The binder, a nanobody, covered a patch of strands and adjoining loops on a Bacillaceae toxin of the type II toxin-antitoxin PemK/MazF family. This surface mixed aromatic and aliphatic side chains with positively charged ones.

Target sequence: MKNKRGEIWYLEINGKRRPVVIISNDNMVVELDRLVATVTSQKARNEFDVVLEDWEKAGLTKPSVVRCSKINTVHYKELLYKIGKLQEQDLERVIKTIRSYF

Starting nanobody: QLQLVESGGGLVQAGGSMRLSCAASGSTSSDVMGWHRQAPGKQRELVAAIYGENITYDDSVKGRFTISRDNTKNTVYLQMNSLKVEDTAVYYCARIDDVFDDDSYYWGQGTQVTVSS

The predicted pose of the binder on its target:
């Protein structure tokens, strides 16, 4: 399965590009779309932002934050380049925070 | 001023092979390097990319194309096997040196690949 949960990808939509983490369950029936959350090098702003502990092991070059409230549905072809994958501890915190957002 | 120079394109018969090269003017070992292509009348599409140990292929080329990198030459390669007429396009090298900075995305000038039946 391509574009698995916890993987960090470089997204391109309408000529704009940014890193995102895949948060959708790998068991999705429709394999064309993925649910993603924004990854940023900006500081956390509220309780729904997760400061990554192992950002370097995840393939990122700067201290990074997942904005769990910035969720989008994207077509898998808009995920251009694989950057890396969240370590299990950071992925667990991201998924828990997303669940608490709803 | 990062420069990307593609080479290796040309005319090839269907079923044949071709290797594209993209030479960068500086170190690319920590960058995302990729190949895109644009066929006449179509939008530019991802073909393959490499970032550290992470490699991405479009489904249409998986198993036929291989991306690789030589960090000592600051060069990325695209080995294209079992070429099909639908692989005909201009192939562009791309480089990203900061994934958080949209202005760090660089394109080469492109090299034509033509696959004849």

Numbering is sequential along each chain and follows no antibody scheme. All structures and binding effects described here were predicted by computation, and none was measured.

## Variant 1: Y105F

Y105F, in CDR3, was predicted to boost binding over the starting design and became the current lead. Tyr105 had rested against the target's Tyr10, Arg17 and Tyr81, hydrogen bonding to the last. Phenylalanine kept the packing without the bond, and binder Asp102 gained packing against target Arg17. The hydroxyl was apparently dispensable.

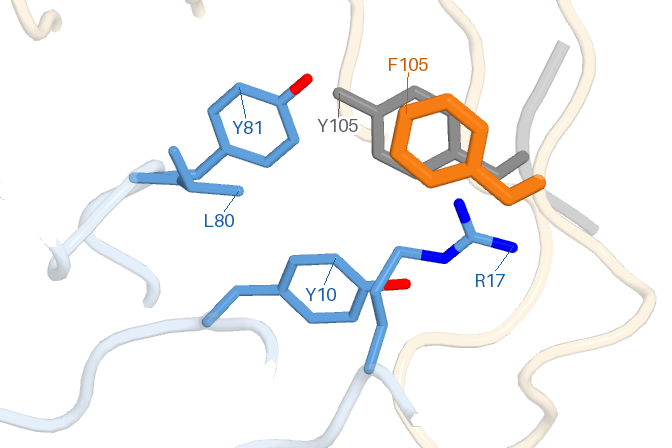
Y105F beside target Tyr10, Arg17, Leu80 and Tyr81, with the old side chain gray, the new one orange and target residues blue. Throughout, dashed lines are the polar contacts of just the one model drawn; the text goes by what most predictions agree on, which may be fewer bonds.

## Variant 2: T56Q

The CDR2 edit T56Q was superior by the score and joined Y105F in the current lead. Threonine had touched target Trp9 and hydrogen bonded to the Lys82 backbone. Glutamine left Trp9 but bonded to the backbone of both Leu80 and Lys82. Its longer reach to this target strand may have outweighed the packing lost here and at binder His36 and Asn54.

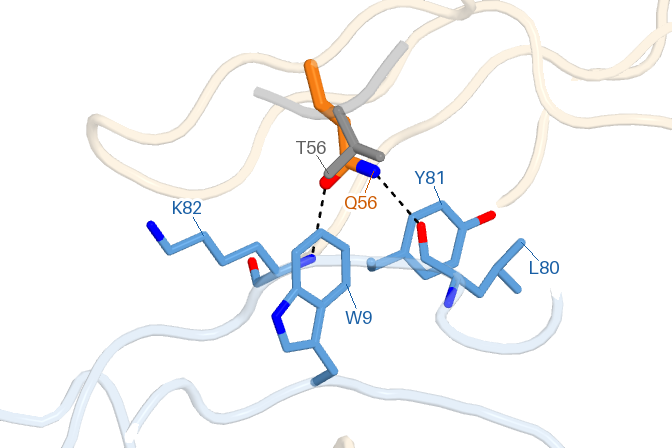
T56Q with target Trp9, Leu80, Tyr81 and Lys82.

## Variant 3: Y51H

Y51H, also in CDR2, was inferior to the current lead by the score. Tyrosine had hydrogen bonded to the target's Gly59 backbone and leaned on Ile83; histidine touched both and bonded to the Ile83 backbone instead. Binder Asn54 and Val99 gained contacts while Asp102 lost some. A more polar ring may have been a poorer partner for Ile83.

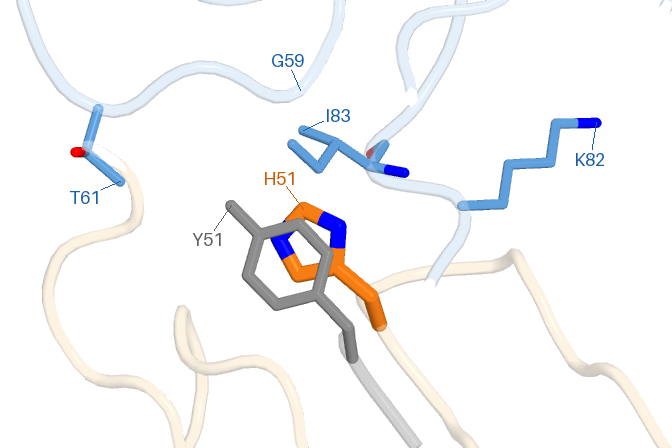
Y51H near target Gly59, Thr61, Lys82 and Ile83.

## Variant 4: F100M

F100M was predicted to diminish binding greatly. In CDR3, Phe100 had nestled among target Pro19, Val39, Thr40, Ser41, Leu60 and Lys62. Methionine reached all but Leu60, and binder Asp102 lost its salt bridge to target Arg17. A flexible chain probably filled this site less well than a broad, rigid ring.

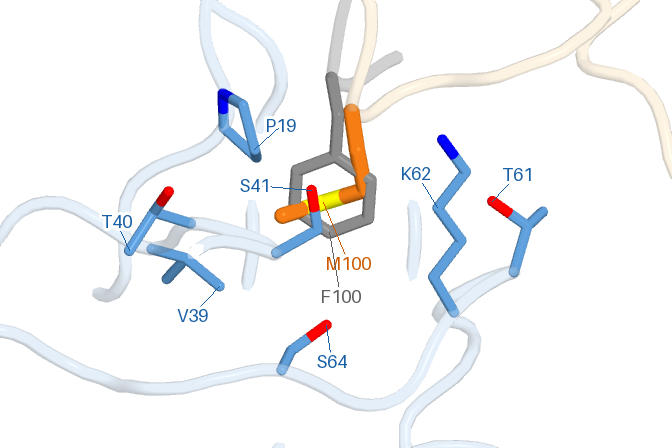
F100M amid target Pro19, Val39, Thr40, Ser41 and Lys62.

## Variant 5: T28I

With T28I, in CDR1, predicted binding was essentially unchanged, and the edit was not kept. Neither threonine nor isoleucine made lasting contact with the target, which likely explained the indifference.

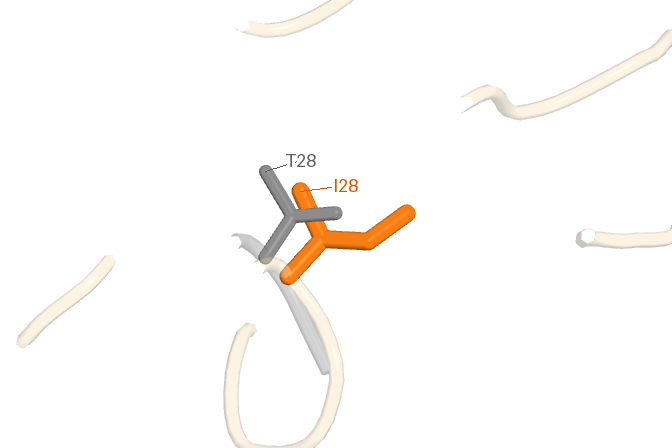
T28I, with no target residue near enough to draw.

## Variant 6: V32Y

By the score, the CDR1 edit V32Y was far inferior. Both side chains met target Tyr81, but with tyrosine, binder Ala49 and Phe105 lost touch with that residue, and Gln56 lost its bond to the target's Leu80 backbone. The added bulk seemingly crowded its neighbours.

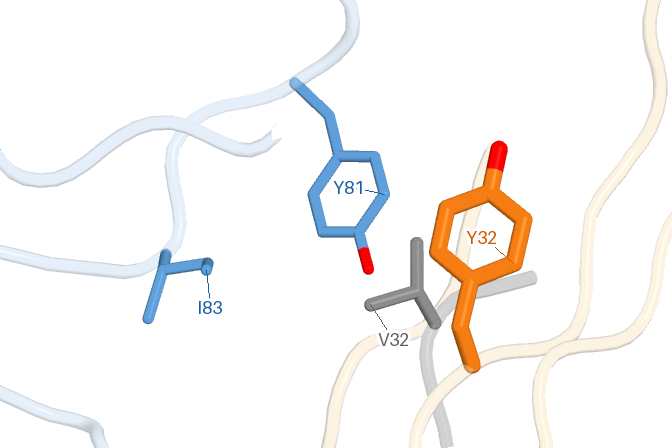
V32Y beside target Tyr81 and Ile83.

## Variant 7: I96E

I96E, in CDR3, was predicted to diminish binding sharply. Isoleucine had sat against target Tyr10 and Tyr81, whereas the glutamate variant could not be placed reliably on the target. Burying a charge against these rings was plausibly costly.

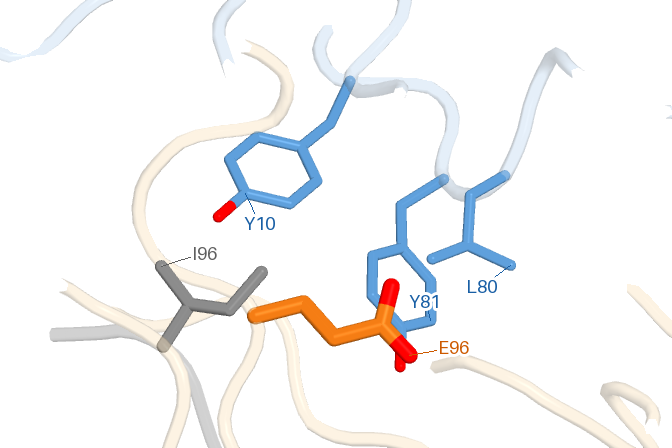
I96E laid onto the current lead's pose, with target Tyr10, Leu80 and Tyr81.

## Variant 8: Y51A

Y51A proved far inferior by the score. No dependable binding arrangement emerged, so the new contacts were unknown. Alanine was presumably too short to replace tyrosine's packing against target Ile83.

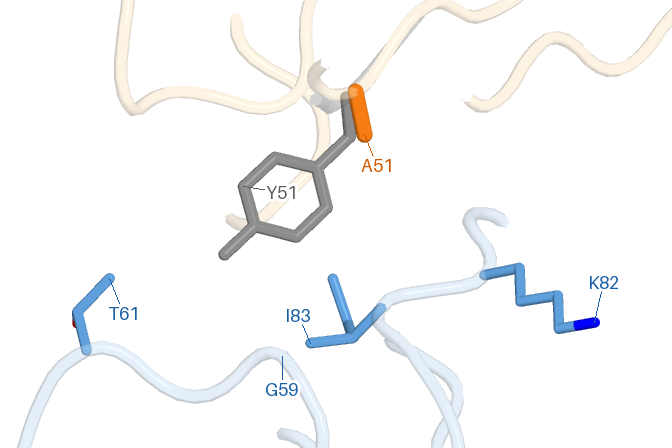
Y51A overlaid on the current lead's pose, near target Gly59 and Ile83.

## Variant 9: F105I

The edit F105I was predicted to diminish binding. Isoleucine retained phenylalanine's contacts with target Tyr10 and Arg17 but missed Tyr81, and binder Asp102 lost its hydrogen bonds and salt bridge to Arg17. A flat ring may have helped hold that arginine in position.

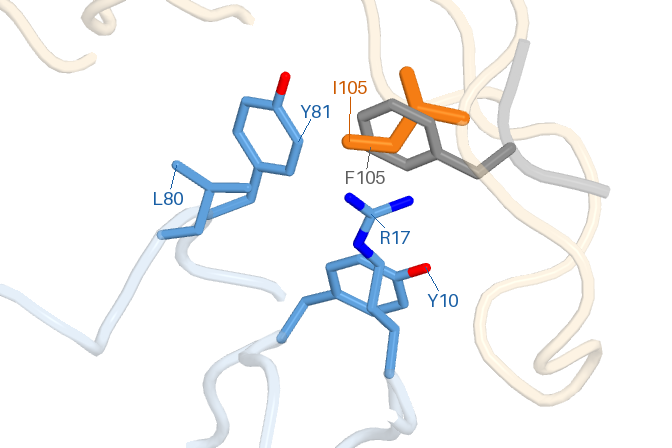
F105I with target Tyr10, Arg17, Leu80 and Tyr81.

## Variant 10: N54P

In CDR2, N54P was inferior by the score. Asparagine had only grazed target Lys82, Ile83 and Gly84, and proline made no persistent contact. Binder Gln56 lost its bond to target Leu80, although gains elsewhere included a salt bridge from binder Asp59 to target Lys2. Proline may have distorted the loop, but these mixed changes gave no clear explanation.

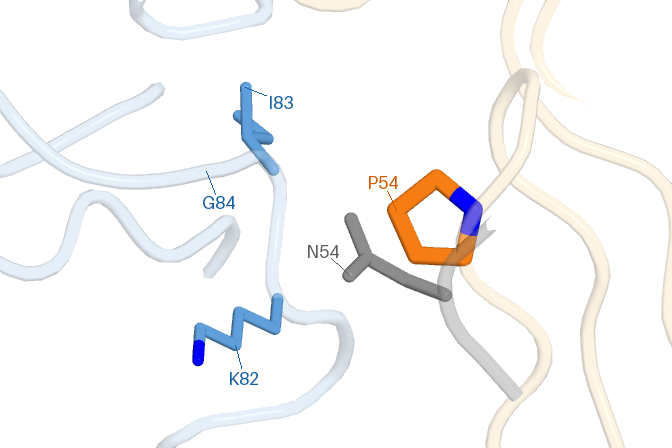
N54P near target Lys82, Ile83 and Gly84.

## Variant 11: Y57E

Y57E came out about level by the score and was not carried forward. In the current lead, this CDR2 tyrosine did not engage the target consistently, nor did its replacement. Extra packing by binder Gln56 and Val99 brought no evident benefit.

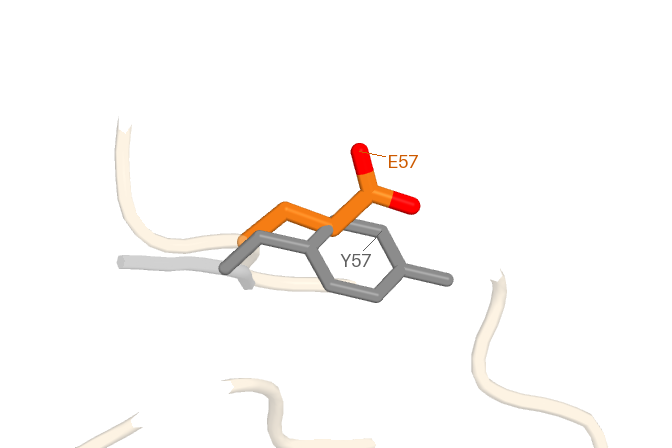
Y57E, with no target residue within drawing range.

## Variant 12: F105T

F105T was predicted to diminish binding severely. Where phenylalanine had pressed against target Tyr10, Arg17 and Tyr81, threonine merely brushed Tyr10 and Arg17. Binder Asp102 again lost its salt bridge. Together with F105I, this suggested that the site favored a large nonpolar face.

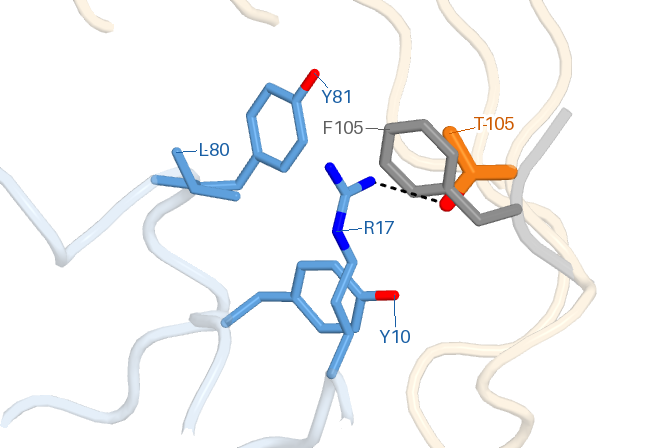
F105T beside target Tyr10, Arg17, Leu80 and Tyr81.

## Variant 13: V99F

The CDR3 edit V99F was inferior by the score. Valine had contacted target Tyr10, and phenylalanine added Pro19 and Ile83. These gains did not account for the result, though the ring may have been an awkward fit.

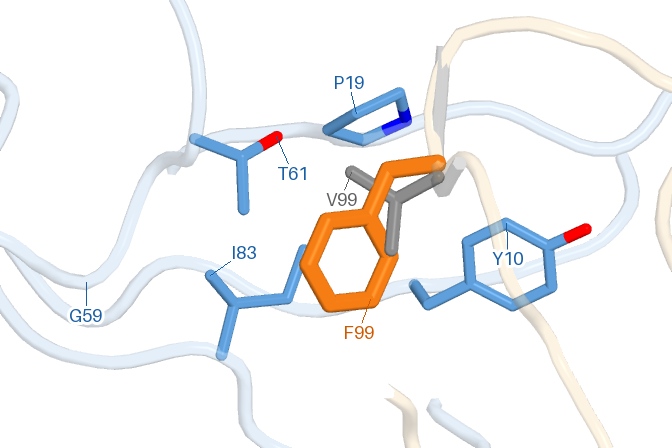
V99F with target Tyr10, Pro19 and Ile83.

## Variant 14: I96M

Compared with the current lead, I96M was far inferior by the score. Isoleucine's packing against target Tyr10 and Tyr81 gave way to a complex too uncertain to interpret. Since methionine is also nonpolar, the compact, branched shape of isoleucine probably mattered too.

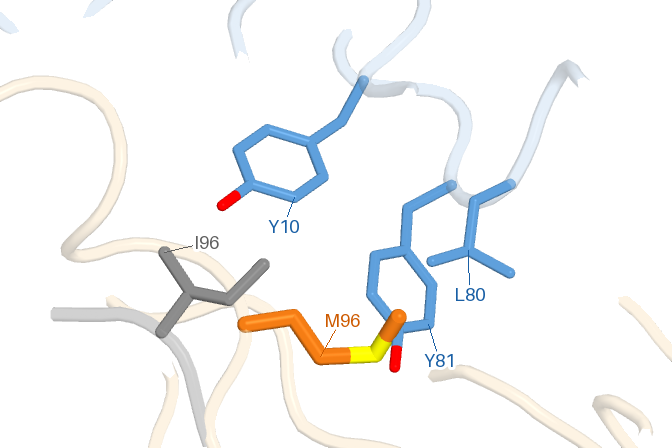
I96M laid onto the current lead's pose, with target Tyr10, Leu80 and Tyr81.

## Variant 15: D98F

D98F, in CDR3, was predicted to diminish binding greatly. Aspartate had formed a salt bridge with target Lys62, which phenylalanine could not supply, and the variant found no convincing placement. Lost charge pairing, added bulk or both could have been responsible.

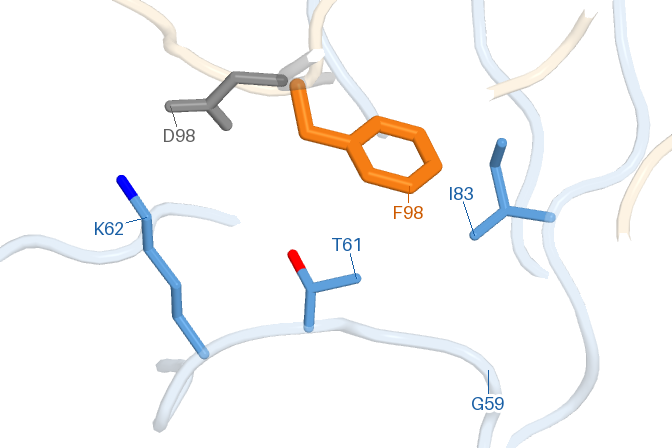
D98F overlaid on the current lead's pose, near target Thr61 and Lys62.

## Variant 16: V32T

V32T was far inferior by the score. Valine had lain against target Tyr81, while threonine yielded no trustworthy model of the complex. As the side chains are similar in size, the likely cost was a hydroxyl where a methyl group had been.

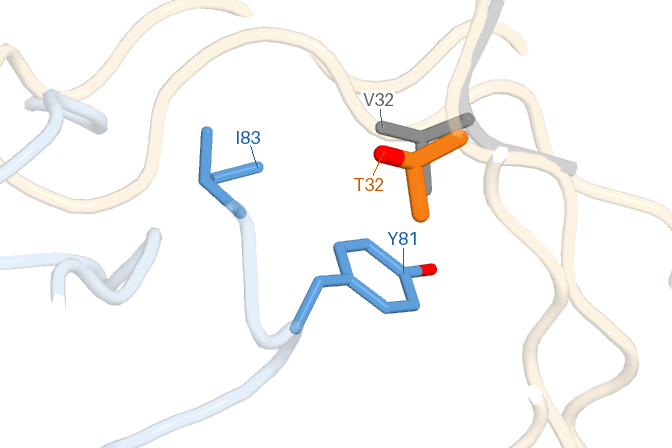
V32T laid onto the current lead's pose, beside target Tyr81 and Ile83.

## Variant 17: Y51I

Y51I was predicted to boost binding and was added to the current lead. Isoleucine gave up tyrosine's bond to target Gly59, kept Ile83 and reached Tyr81. Binder Val99 gained packing against target Pro19 and Ile83, while packing against Tyr81 was gained by binder His36 and lost by Phe105. A close nonpolar fit seemed to count for more than the hydrogen bond.

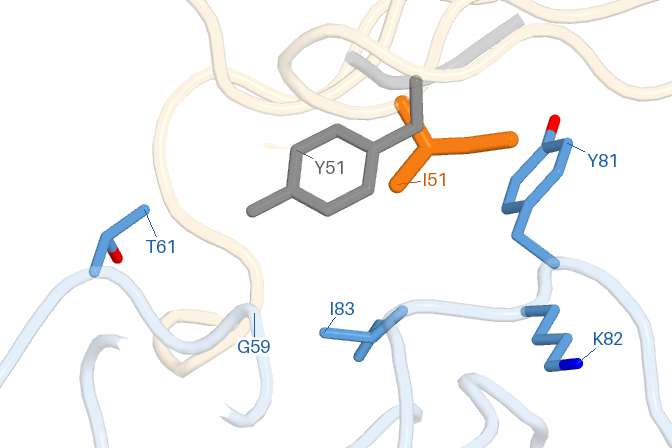
Y51I with target Gly59, Tyr81 and Ile83.

## Variant 18: Q56L

By the score, Q56L was far inferior to the current lead. Glutamine had hydrogen bonded to the target backbone at Leu80 and Lys82; with leucine, the binder's position was uncertain. Losing a side chain able to make those bonds was the probable cause.

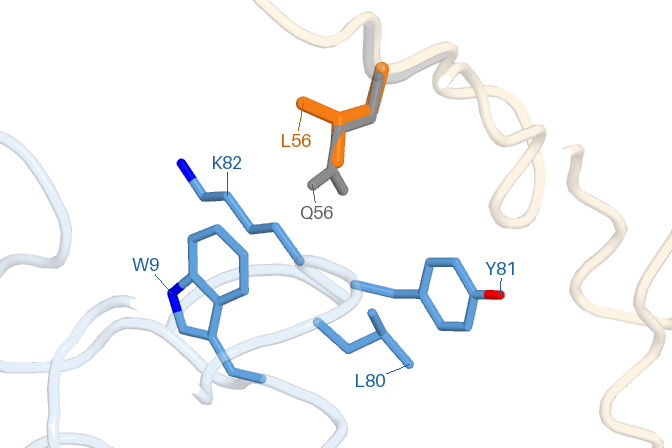
Q56L overlaid on the current lead's pose, with target Trp9, Leu80 and Lys82.

## Variant 19: V99N

V99N was predicted to diminish binding steeply. Valine had been tucked against target Tyr10, Pro19 and Ile83, and no reliable complex was obtained with asparagine. A polar amide was presumably ill suited to this hydrophobic patch.

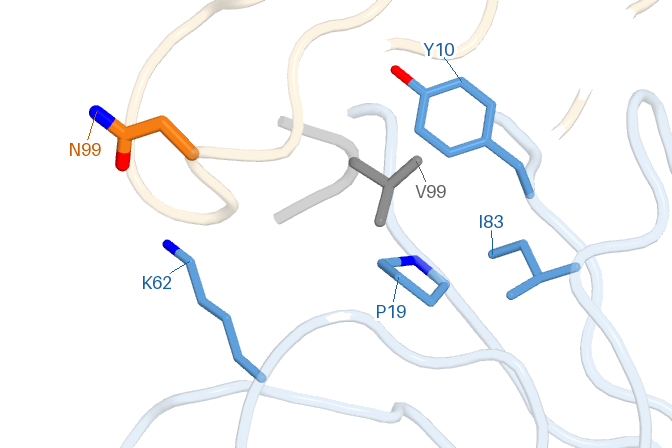
V99N laid onto the current lead's pose, near target Tyr10, Pro19 and Ile83.

## What the predictions favored

The best design combined Y105F, T56Q and Y51I. It was far superior to the start by the score, and its interface was modelled with confidence.

Final nanobody: QLQLVESGGGLVQAGGSMRLSCAASGSTSSDVMGWHRQAPGKQRELVAAIIGENIQYDDSVKGRFTISRDNTKNTVYLQMNSLKVEDTAVYYCARIDDVFDDDSFYWGQGTQVTVSS

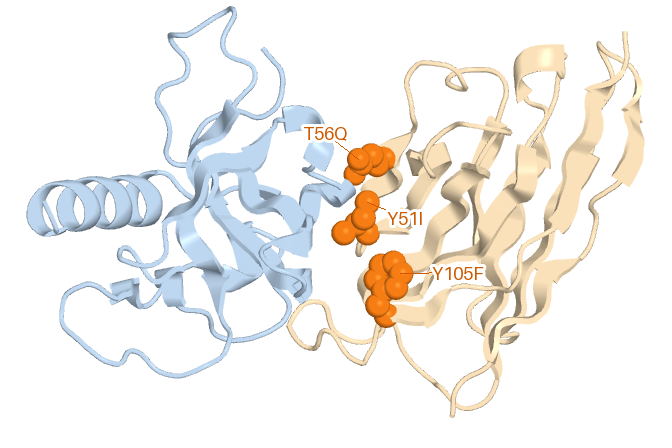
The whole final complex, with the target pale blue, the binder pale orange and the side chains changed from the start as orange spheres.

The predictions favored closely fitted nonpolar side chains around the target's Tyr10, Pro19, Tyr81 and Ile83. On the binder, that meant branched Val32, Ile51, Ile96 and Val99, with His36, Leu46 and Ala49 also surrounding target Tyr81. Phenylalanine was preferred at binder position 100, in the site bordered by target Val39 and Leu60, and at 105, against target Tyr10 and Arg17.

The favored polar contacts ran from binder Gln56 to the target backbone at Leu80 and Lys82, and from binder Asp98 to target Lys62. Binder Asp102 paired with target Arg17, although no edit tested it directly.

The predictions argued against polar replacements at binder positions 32, 96, 99 and 105, large rings at 32 and 99, and methionine at 96 or 100. They also disfavored alanine or histidine at 51, proline at 54, and hydrophobic substitutes for Gln56 or Asp98. The edits at 28 and 57, which lacked lasting target contact, made little difference.